The target is an AlpA-family transcriptional regulator from Alphaproteobacteria: MTNIDTLLNAKESAKILQISAPTFWRRVADGTIPPAVKIGNLSRWPQSEILEVIEKAKAQRNVGAH

The starting binder is an antibody Fv: VH: EVQLVQSGAEVKKPGESLKISCKGSGYDFAYHYTGWVRQMPGKGLEWMGYIHLKENLIRYSEKFKVQVTISADKSISTAYLQWSSLKASDTAMYYCARISIELDFKLVIDVWGQGTLVTVSS VL: DIVMTQTPLSLSVTPGQPASISCRSSQSLLVDDGYNMFHWYLQKPGQSPQLLIYEASNRASGVPDRFSGSGSGTDFTLKISRVEAEDVGVYYCMQALQFPQTFGQGTKVEIK

This is the structural model for those sequences.
């Protein structure tokens, strides 16, 4: 079964991450969140890439646990 | 008064190590991004990377991530840029830069250090 | 990386005359909230760079009103309505949309 990766806008992406829109853009600008796919002036993030931010944060939580 | 004060000019030989510093004063150092920008002789500006102590974040542009180490000492509000083995191609002016707290999500550099000239020659 | 292209790379201006500098990005710098992640910096001779214009059109504190920025998306312009001797230096555009941030090549402004 082929699944199409949903493209999210900044507001939708920020909501998944439970952060404000300004914080979301800061994390894009500082490299914590991957850059958008640009469709003209529109910024879109594949949902899988936003979820990967969560997975990386979960992995970082485990660094000191062994 | 907000300012960034960098360590003095350096003249080094290839293969030597070097650590240059950038001391922030007049603001809460740990709550700002502090970045490093290279300017090669007669050339433009290149973003190297930055550090944010409160966010526990260090980021390098791909070009520089194996060439330098960025670090900081919170207790003395000082950021560092470090080479383990200098090359002649490292000859450049190096600026530290502070990101505005009001506009930090837009990475606006509002304060620059005076620059540290590093000359690497045999 | 986002490529920032400035034109011209050098500009020689008679005092009191206008100057215009263009900067083009390889992709749109406009965010969904309607502002551009784009800034102008000036490096005067022998000095560190300084912030001139942020978010394409907003003058930084202390910047004279003869400086104005315009443009959106991929095309941006800095204008100096009447160039003065203190305006000499190299003008850089910078994108702040994504890591790594990148600068244009610089435009050297000189007085004739």
């Amino acid at each position: 079964m082929t699944n199409i990766d949903t493209l999210l806008n900044a507001k939708e992406s920020a909501k998944i991450l439970q952060i404000s829109a300004p914080t979301f853009w800061r994390r894009v600008a500082d490299g914590t969140i991957p850059p958008a796919v640009k469709i003209g002036n529109l910024s879109r993030w594949p949902q899988s890439e936003i979820l990967e931010v969560i997975e990386k944060a979960k992995a970082q939580r485990n660094v000191g646990a062994h | 008064e907000v300012q960034l004060v960098q360590s003095g000019a350096e003249v080094k030989k290839p293969g030597e190590s070097l650590k240059i510093s950038c001391k922030g004063s007049g603001y809460d150092f740990a709550y700002h991004y502090t970045g490093w920008v290279r300017q090669m002789p007669g050339k433009g500006l290149e973003w190297m990377g930055y550090i944010h102590l409160k966010e526990n974040l260090i980021r390098y542009s791909e070009k520089f991530k194996v060439q330098v180490t960025i670090s900081a000492d919170k207790s003395i509000s000082t950021a560092y840029l470090q080479w383990s083995s200098l090359k002649a191609s490292d000859t450049a002016m190096y600026y530290c830069a502070r990101i505005s707290i009001e506009l930090d999500f837009k990475l606006v550099i509002d304060v620059w250090g005076q620059g540290t000239l590093v000359t690497v020659s045999s | 990386d986002i490529v920032m292209t400035q034109t011209p790379l050098s500009l020689s201006v008679t005092p009191g005359q206008p100057a215009s500098i263009s900067c083009r990005s390889s992709q749109s710098l406009l965010v969904d909230d309607g502002y551009n992640m784009f800034h102008w910096y000036l490096q005067k001779p022998g000095q560190s760079p300084q912030l001139l214009i942020y978010e394409a059109s907003n003058r930084a504190s202390g910047v004279p009103d003869r400086f104005s920025g315009s443009g959106s998306g991929t095309d941006f312009t800095l204008k100096i309505s009447r160039v003065e001797a203190e305006d000499v230096g190299v003008y850089y555009c910078m994108q702040a949309l994504q890591f790594p941030q990148t600068f244009g090549q610089g435009t050297k402004v000189e007085i004739k």

The site centres on a largely helical stretch of the target, with nonpolar Pro22 and Trp25 beside charged Arg26, Arg27 and Asp30. Binder residues are labelled heavy-chain or light-chain and numbered sequentially along each chain. All structures and binding effects here are predictions, and none is measured. Each variant is built on and compared with the reference, the best design so far.

Q: Would light-chain p.Phe99Ile be worth keeping?

A: No, predicted binding declines. Phenylalanine rests against target Asp30 and Gly31, and its flat ring may suit that surface better than branched isoleucine. The variant cannot be placed reliably, so its contacts are unknown.

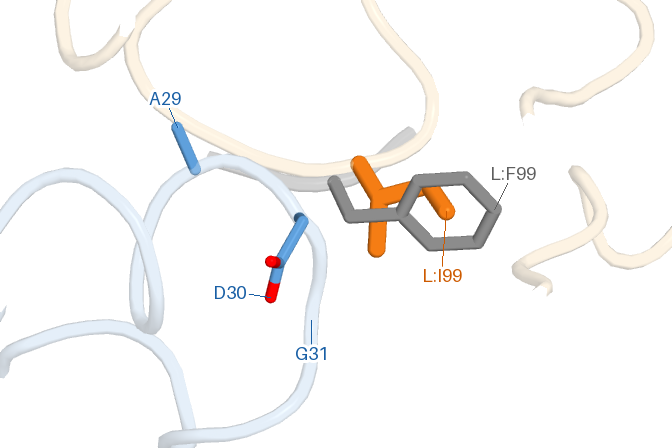
Light-chain p.Phe99Ile, with the old side chain gray, the new one orange, and target Ala29, Asp30 and Gly31 blue. Here and below, any dashes link polar atoms that lie close in one sampled model; only those that persist from model to model count as bonds in the text.

Q: Does heavy-chain p.Tyr33Asn tighten or loosen binding?

A: It loosens it, by the look of the prediction. Tyrosine lies against target Arg26 and Asp30 and hydrogen-bonds to Arg27 and Asp30. Asparagine's placement is uncertain, but it may be too short to do both jobs.

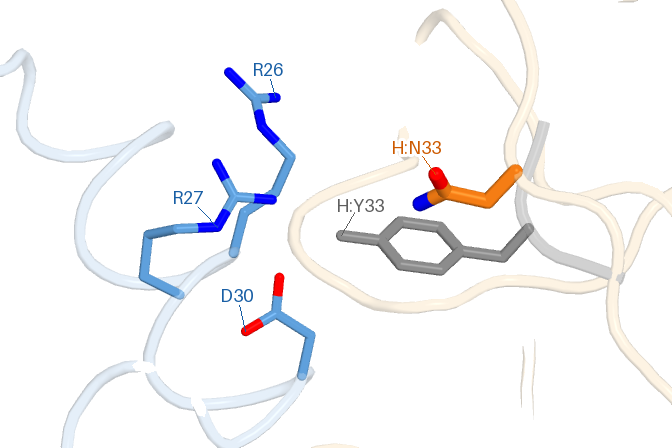
Heavy-chain p.Tyr33Asn beside target Arg26, Arg27 and Asp30.

Q: Could you say whether heavy-chain p.Tyr33Glu is favourable?

A: It is predicted to be unfavourable, with no dependable binding geometry. Glutamate could attract the target's arginines, but it gives up the ring and may repel target Asp30.

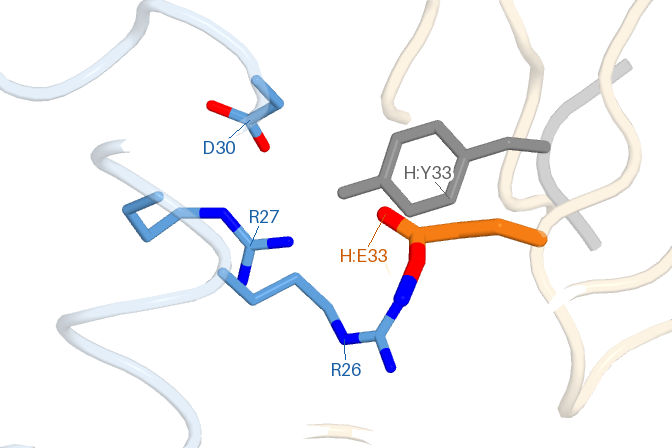
Heavy-chain p.Tyr33Glu beside target Arg26, Arg27 and Asp30.

Q: Is heavy-chain p.Tyr33Arg worth synthesizing for tighter binding?

A: No, it is expected to bind worse. Its contacts are unresolved, but a positive charge that suits target Asp30 may repel Arg26 and Arg27. Neutral tyrosine seems to serve this mixed patch better than either charge.

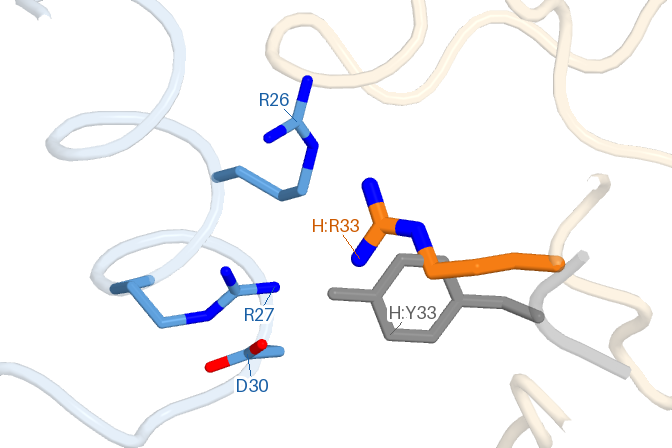
Heavy-chain p.Tyr33Arg beside target Arg26, Arg27 and Asp30.

Q: Evaluate heavy-chain p.Leu57Gln and p.Arg59Ser with light-chain p.Asp32Gly: better, worse or equivalent?

A: A worse binder, as modelled. In the reference, leucine touches target Asp30, arginine hydrogen-bonds to target Thr32 and the Asp30 backbone, and aspartate bonds to the backbone of target Ala10. The replacements may forfeit these links, but the structure is uncertain and no single edit can be blamed.

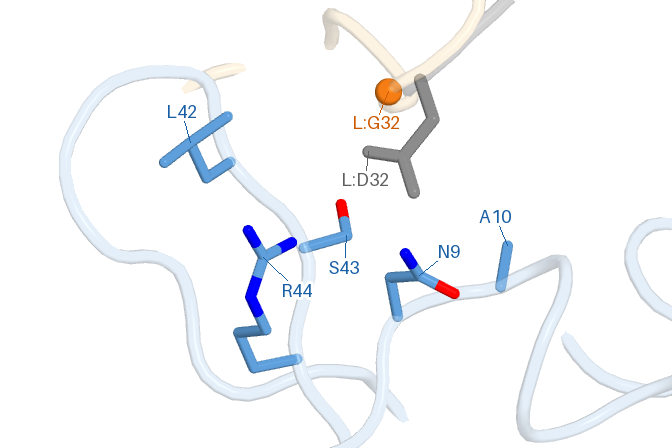
Light-chain p.Asp32Gly overlaid on the reference pose near target Asn9, Ala10 and Arg44.

Q: Is light-chain p.Asp33Leu neutral for binding?

A: No, it is predicted to be highly beneficial, and it enters the reference. Aspartate only grazes target Ala21, whereas leucine nestles against Ala21, Pro22 and Trp25. Covering this nonpolar patch with a hydrocarbon side chain probably explains the gain. Nearby, light-chain Asp32 gains a hydrogen bond to target Trp25, while light-chain Ser28 and Leu30 lose bonds to target Asn41 and Lys38, respectively.

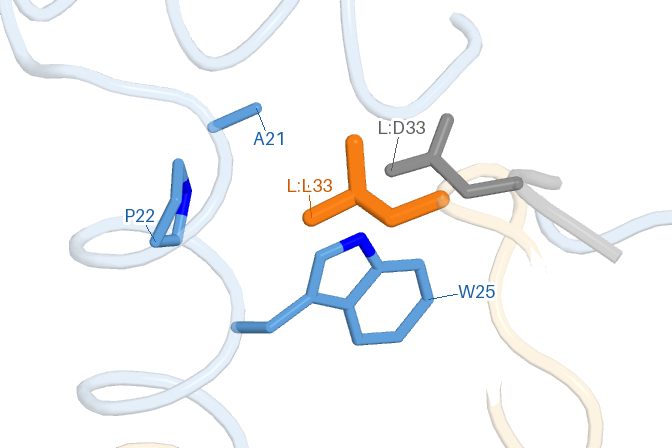
Light-chain p.Asp33Leu beside target Ala21, Pro22 and Trp25.

Q: If light-chain p.Val31Thr were adopted, would it be worth keeping?

A: No, predicted binding declines sharply. Valine leans on target Trp25. Threonine is similar in size but swaps a methyl for a hydroxyl, which may sit poorly against the ring, although its position is unresolved.

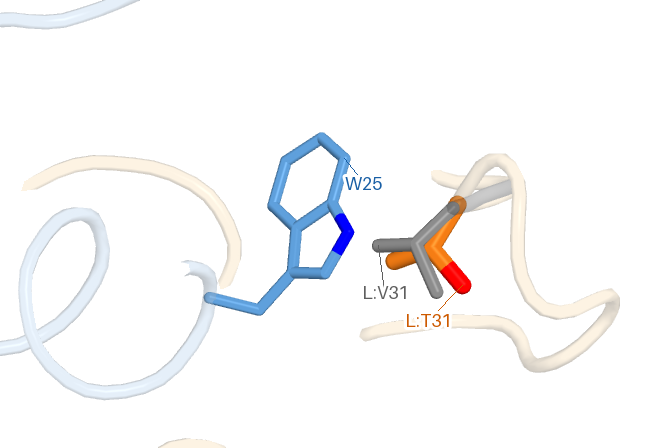
Light-chain p.Val31Thr overlaid on the reference pose near target Trp25.

Q: With heavy-chain p.Tyr50His and p.Glu55Trp plus light-chain p.Val31Phe, is binding tightened or loosened?

A: Greatly loosened in the prediction, with no trustworthy pose. The edits put at risk tyrosine's hydrogen bond to the target Asp30 backbone, glutamate's salt bridges to target Arg26 and Arg27, and valine's fit against target Trp25. Their effects cannot be separated.

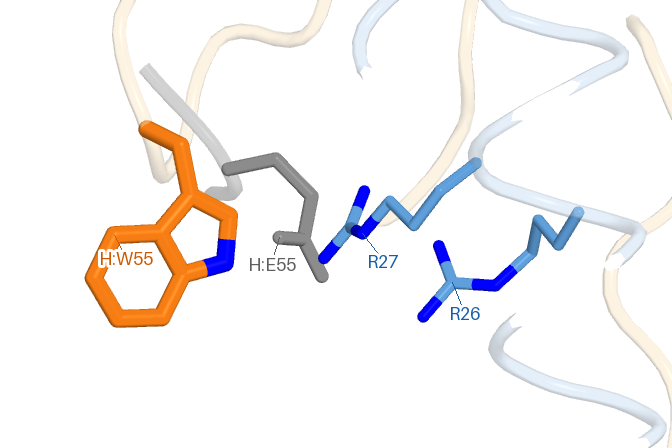
Heavy-chain p.Glu55Trp overlaid on the reference pose near target Arg26 and Arg27.

Q: Is heavy-chain p.Glu55Trp favourable alongside light-chain p.Ser28Lys and p.Gln98Tyr?

A: No, the computed effect is strongly unfavourable, and the new contacts are unknown. Tryptophan cannot keep glutamate's salt bridges. The other edits may matter too, since the serine's backbone bonds to target Lys38 and the glutamine meets target Pro35.

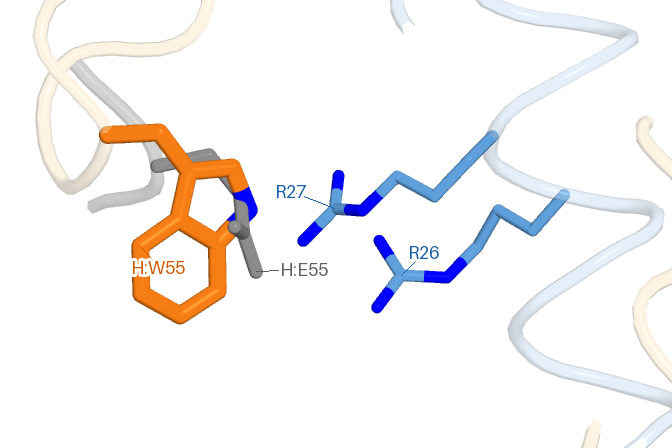
Heavy-chain p.Glu55Trp overlaid on the reference pose near target Arg26 and Arg27.

Q: If my goal is tighter binding, should I synthesize heavy-chain p.Tyr33Phe?

A: No, it is expected to bind far worse. In the current reference, tyrosine hydrogen-bonds to target Arg26 and Asp30. Phenylalanine lacks only the hydroxyl, so even without a reliable structure, the result suggests that this group matters.

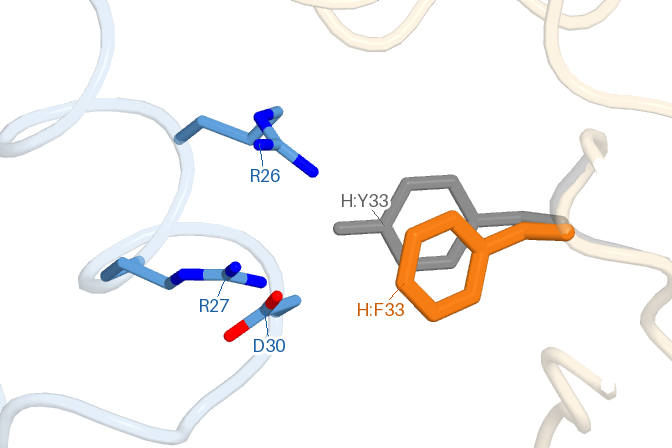
Heavy-chain p.Tyr33Phe overlaid on the reference pose near target Arg26, Arg27 and Asp30.

Q: Evaluate heavy-chain p.Arg59Lys and p.Leu107Val with light-chain p.Asp32Val: better, worse or equivalent?

A: A much worse binder, as modelled. Lysine may miss arginine's bond to the target Asp30 backbone, and a shortened leucine may not reach target Ala29. Valine's side chain also cannot replace aspartate as a hydrogen-bond partner for target Trp25. With the pose unsettled, any of these could contribute.

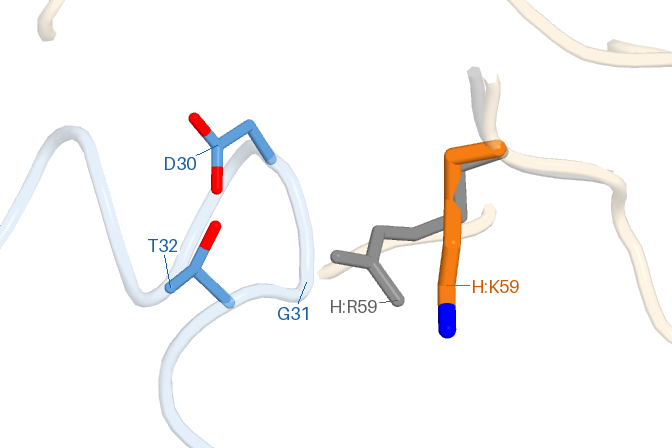
Heavy-chain p.Arg59Lys overlaid on the reference pose near target Asp30, Gly31 and Thr32.

Q: Is heavy-chain p.Lys106Ile a neutral change?

A: No, it benefits predicted binding and joins the reference. Neither residue at this CDR-H3 position keeps steady contact with the target, so direct contacts do not explain the gain. Light-chain Phe99 acquires a backbone-to-backbone hydrogen bond with target Val28, which may reflect a shift in neighbouring loops.

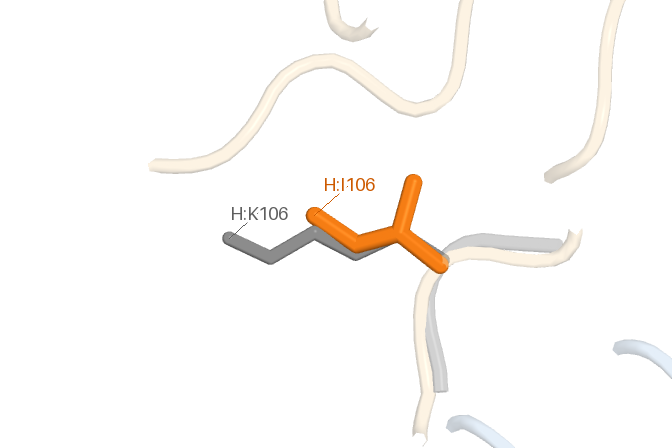
Heavy-chain p.Lys106Ile, with no target residue near enough to draw.

Q: Would heavy-chain p.Glu55Asp and p.Leu107Ala with light-chain p.Phe99Arg be worth keeping?

A: No, predicted binding falls steeply, and no clear arrangement emerges. The heavy-chain edits shorten side chains that reach target Arg26, Arg27, Ala29 and Asp30. The light-chain edit replaces the ring against target Asp30 and Gly31 with a flexible, charged group. Each edit's share is unknown.

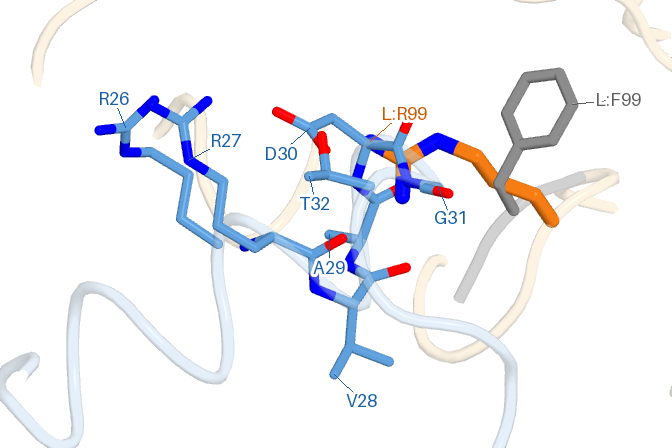
Light-chain p.Phe99Arg overlaid on the reference pose near target Arg26 through Thr32.

Q: With light-chain p.Leu33Phe, is binding tightened or loosened?

A: Loosened, according to the prediction. Both residues contact target Ala21, Pro22 and Trp25, so the contacts alone give no explanation. Leucine's smaller, branched shape may simply fit better.

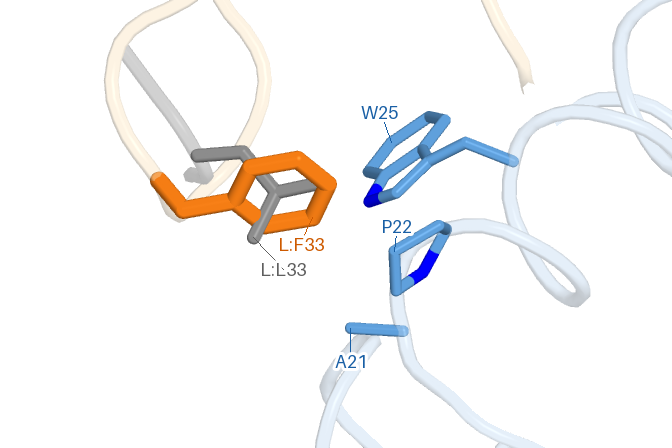
Light-chain p.Leu33Phe beside target Ala21, Pro22 and Trp25.

Q: Could you say whether light-chain p.Leu97His is favourable?

A: It is computed to be unfavourable. Leucine sits against target Trp25, while histidine merely brushes Trp25, Val28, Ala29 and Lys38. The backbone bond between light-chain Phe99 and target Val28 also disappears. A polar ring seems a poor substitute for leucine's nonpolar contact.

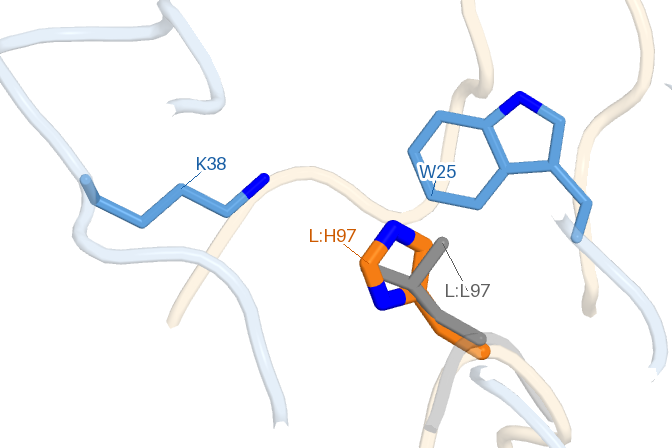
Light-chain p.Leu97His beside target Trp25 and Lys38.

Q: Is a variant with heavy-chain p.Tyr31Lys and p.His32Tyr plus light-chain p.Val31Ile worth synthesizing?

A: Yes, it is expected to bind better, and all three edits pass into the reference. Neither heavy-chain position steadily touches the target, before or after. Isoleucine keeps valine's contact with target Trp25 and offers more nonpolar surface. Elsewhere, heavy-chain Ile101 settles against target Arg26 and light-chain Asp32 against target Trp25, while heavy-chain Glu55 loses its bridge to target Arg26. Closer packing may explain the gain, which belongs to the edits as a group.

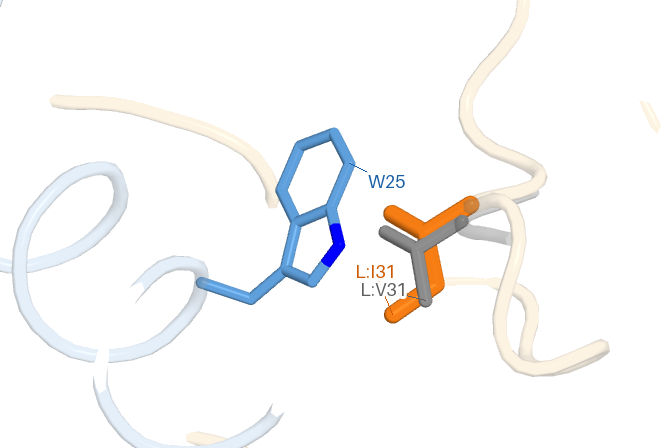
Light-chain p.Val31Ile beside target Trp25.

Q: Evaluate heavy-chain p.Phe105Glu: better, worse or equivalent?

A: A far worse binder, as modelled. Phenylalanine covers target Pro22 and Arg26, while glutamate retains only Pro22 and forms no salt bridge with the arginine. Light-chain Asp32 also loses its close fit against target Trp25. A broad nonpolar face appears more useful here than a complementary charge.

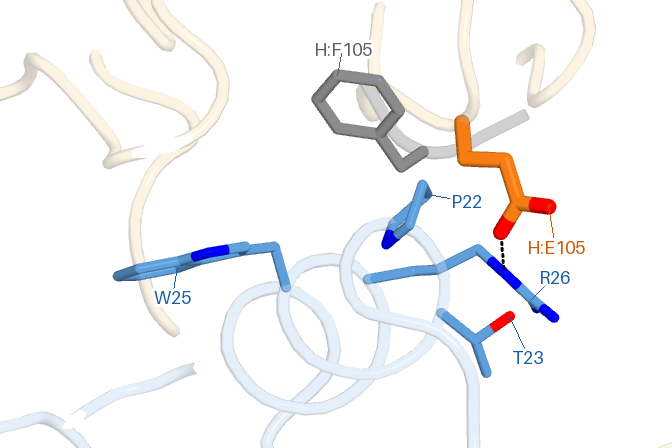
Heavy-chain p.Phe105Glu beside target Pro22, Thr23, Trp25 and Arg26.

Q: Is heavy-chain p.Glu55Arg neutral as far as binding goes?

A: No, it is predicted to be detrimental. Glutamate's salt bridge with target Arg27 gives way to two positive charges side by side. The new arginine does pair with target Asp30 and hydrogen-bond to Thr32, but other binder residues lose packing against target Trp25, Arg26 and Asp30. Those losses and the repulsion probably outweigh the new bonds.

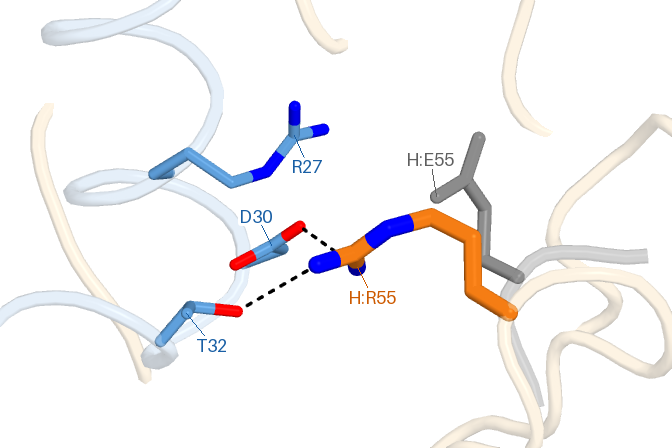
Heavy-chain p.Glu55Arg beside target Arg27, Asp30 and Thr32.

The best design carries heavy-chain p.Tyr31Lys, p.His32Tyr and p.Lys106Ile with light-chain p.Val31Ile and p.Asp33Leu. It is predicted to bind far better than the start, with a confidently modelled interface.

Its sequence is: VH: EVQLVQSGAEVKKPGESLKISCKGSGYDFAKYYTGWVRQMPGKGLEWMGYIHLKENLIRYSEKFKVQVTISADKSISTAYLQWSSLKASDTAMYYCARISIELDFILVIDVWGQGTLVTVSS VL: DIVMTQTPLSLSVTPGQPASISCRSSQSLLIDLGYNMFHWYLQKPGQSPQLLIYEASNRASGVPDRFSGSGSGTDFTLKISRVEAEDVGVYYCMQALQFPQTFGQGTKVEIK

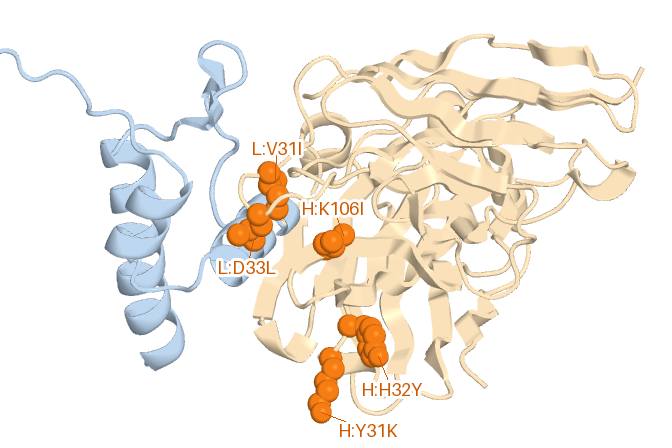
The final complex, with the target pale blue, the binder pale orange and side chains that differ from the start as orange spheres.

The predictions favour nonpolar, aliphatic side chains around target Ala21, Pro22 and Trp25. Light-chain Leu33 gives the clearest gain, supported by light-chain Leu97 and Ile31. Polar residues at these positions fare worse, as does phenylalanine in place of that Leu33.

Around target Arg26, Arg27 and Asp30, they favour heavy-chain Tyr33 with its hydroxyl, a negative charge at heavy-chain Glu55, and aromatic rings at heavy-chain Phe105 and light-chain Phe99. Heavy-chain Tyr50 and Arg59 hydrogen-bond to the target's backbone and heavy-chain Leu107 adds packing, though these three are edited only in combinations. Without steady target contact, isoleucine is still preferred to lysine at heavy-chain position 106. The changes to avoid are trading the contacting rings for charges, even where an opposite charge lies nearby, and placing a positive charge against target Arg27.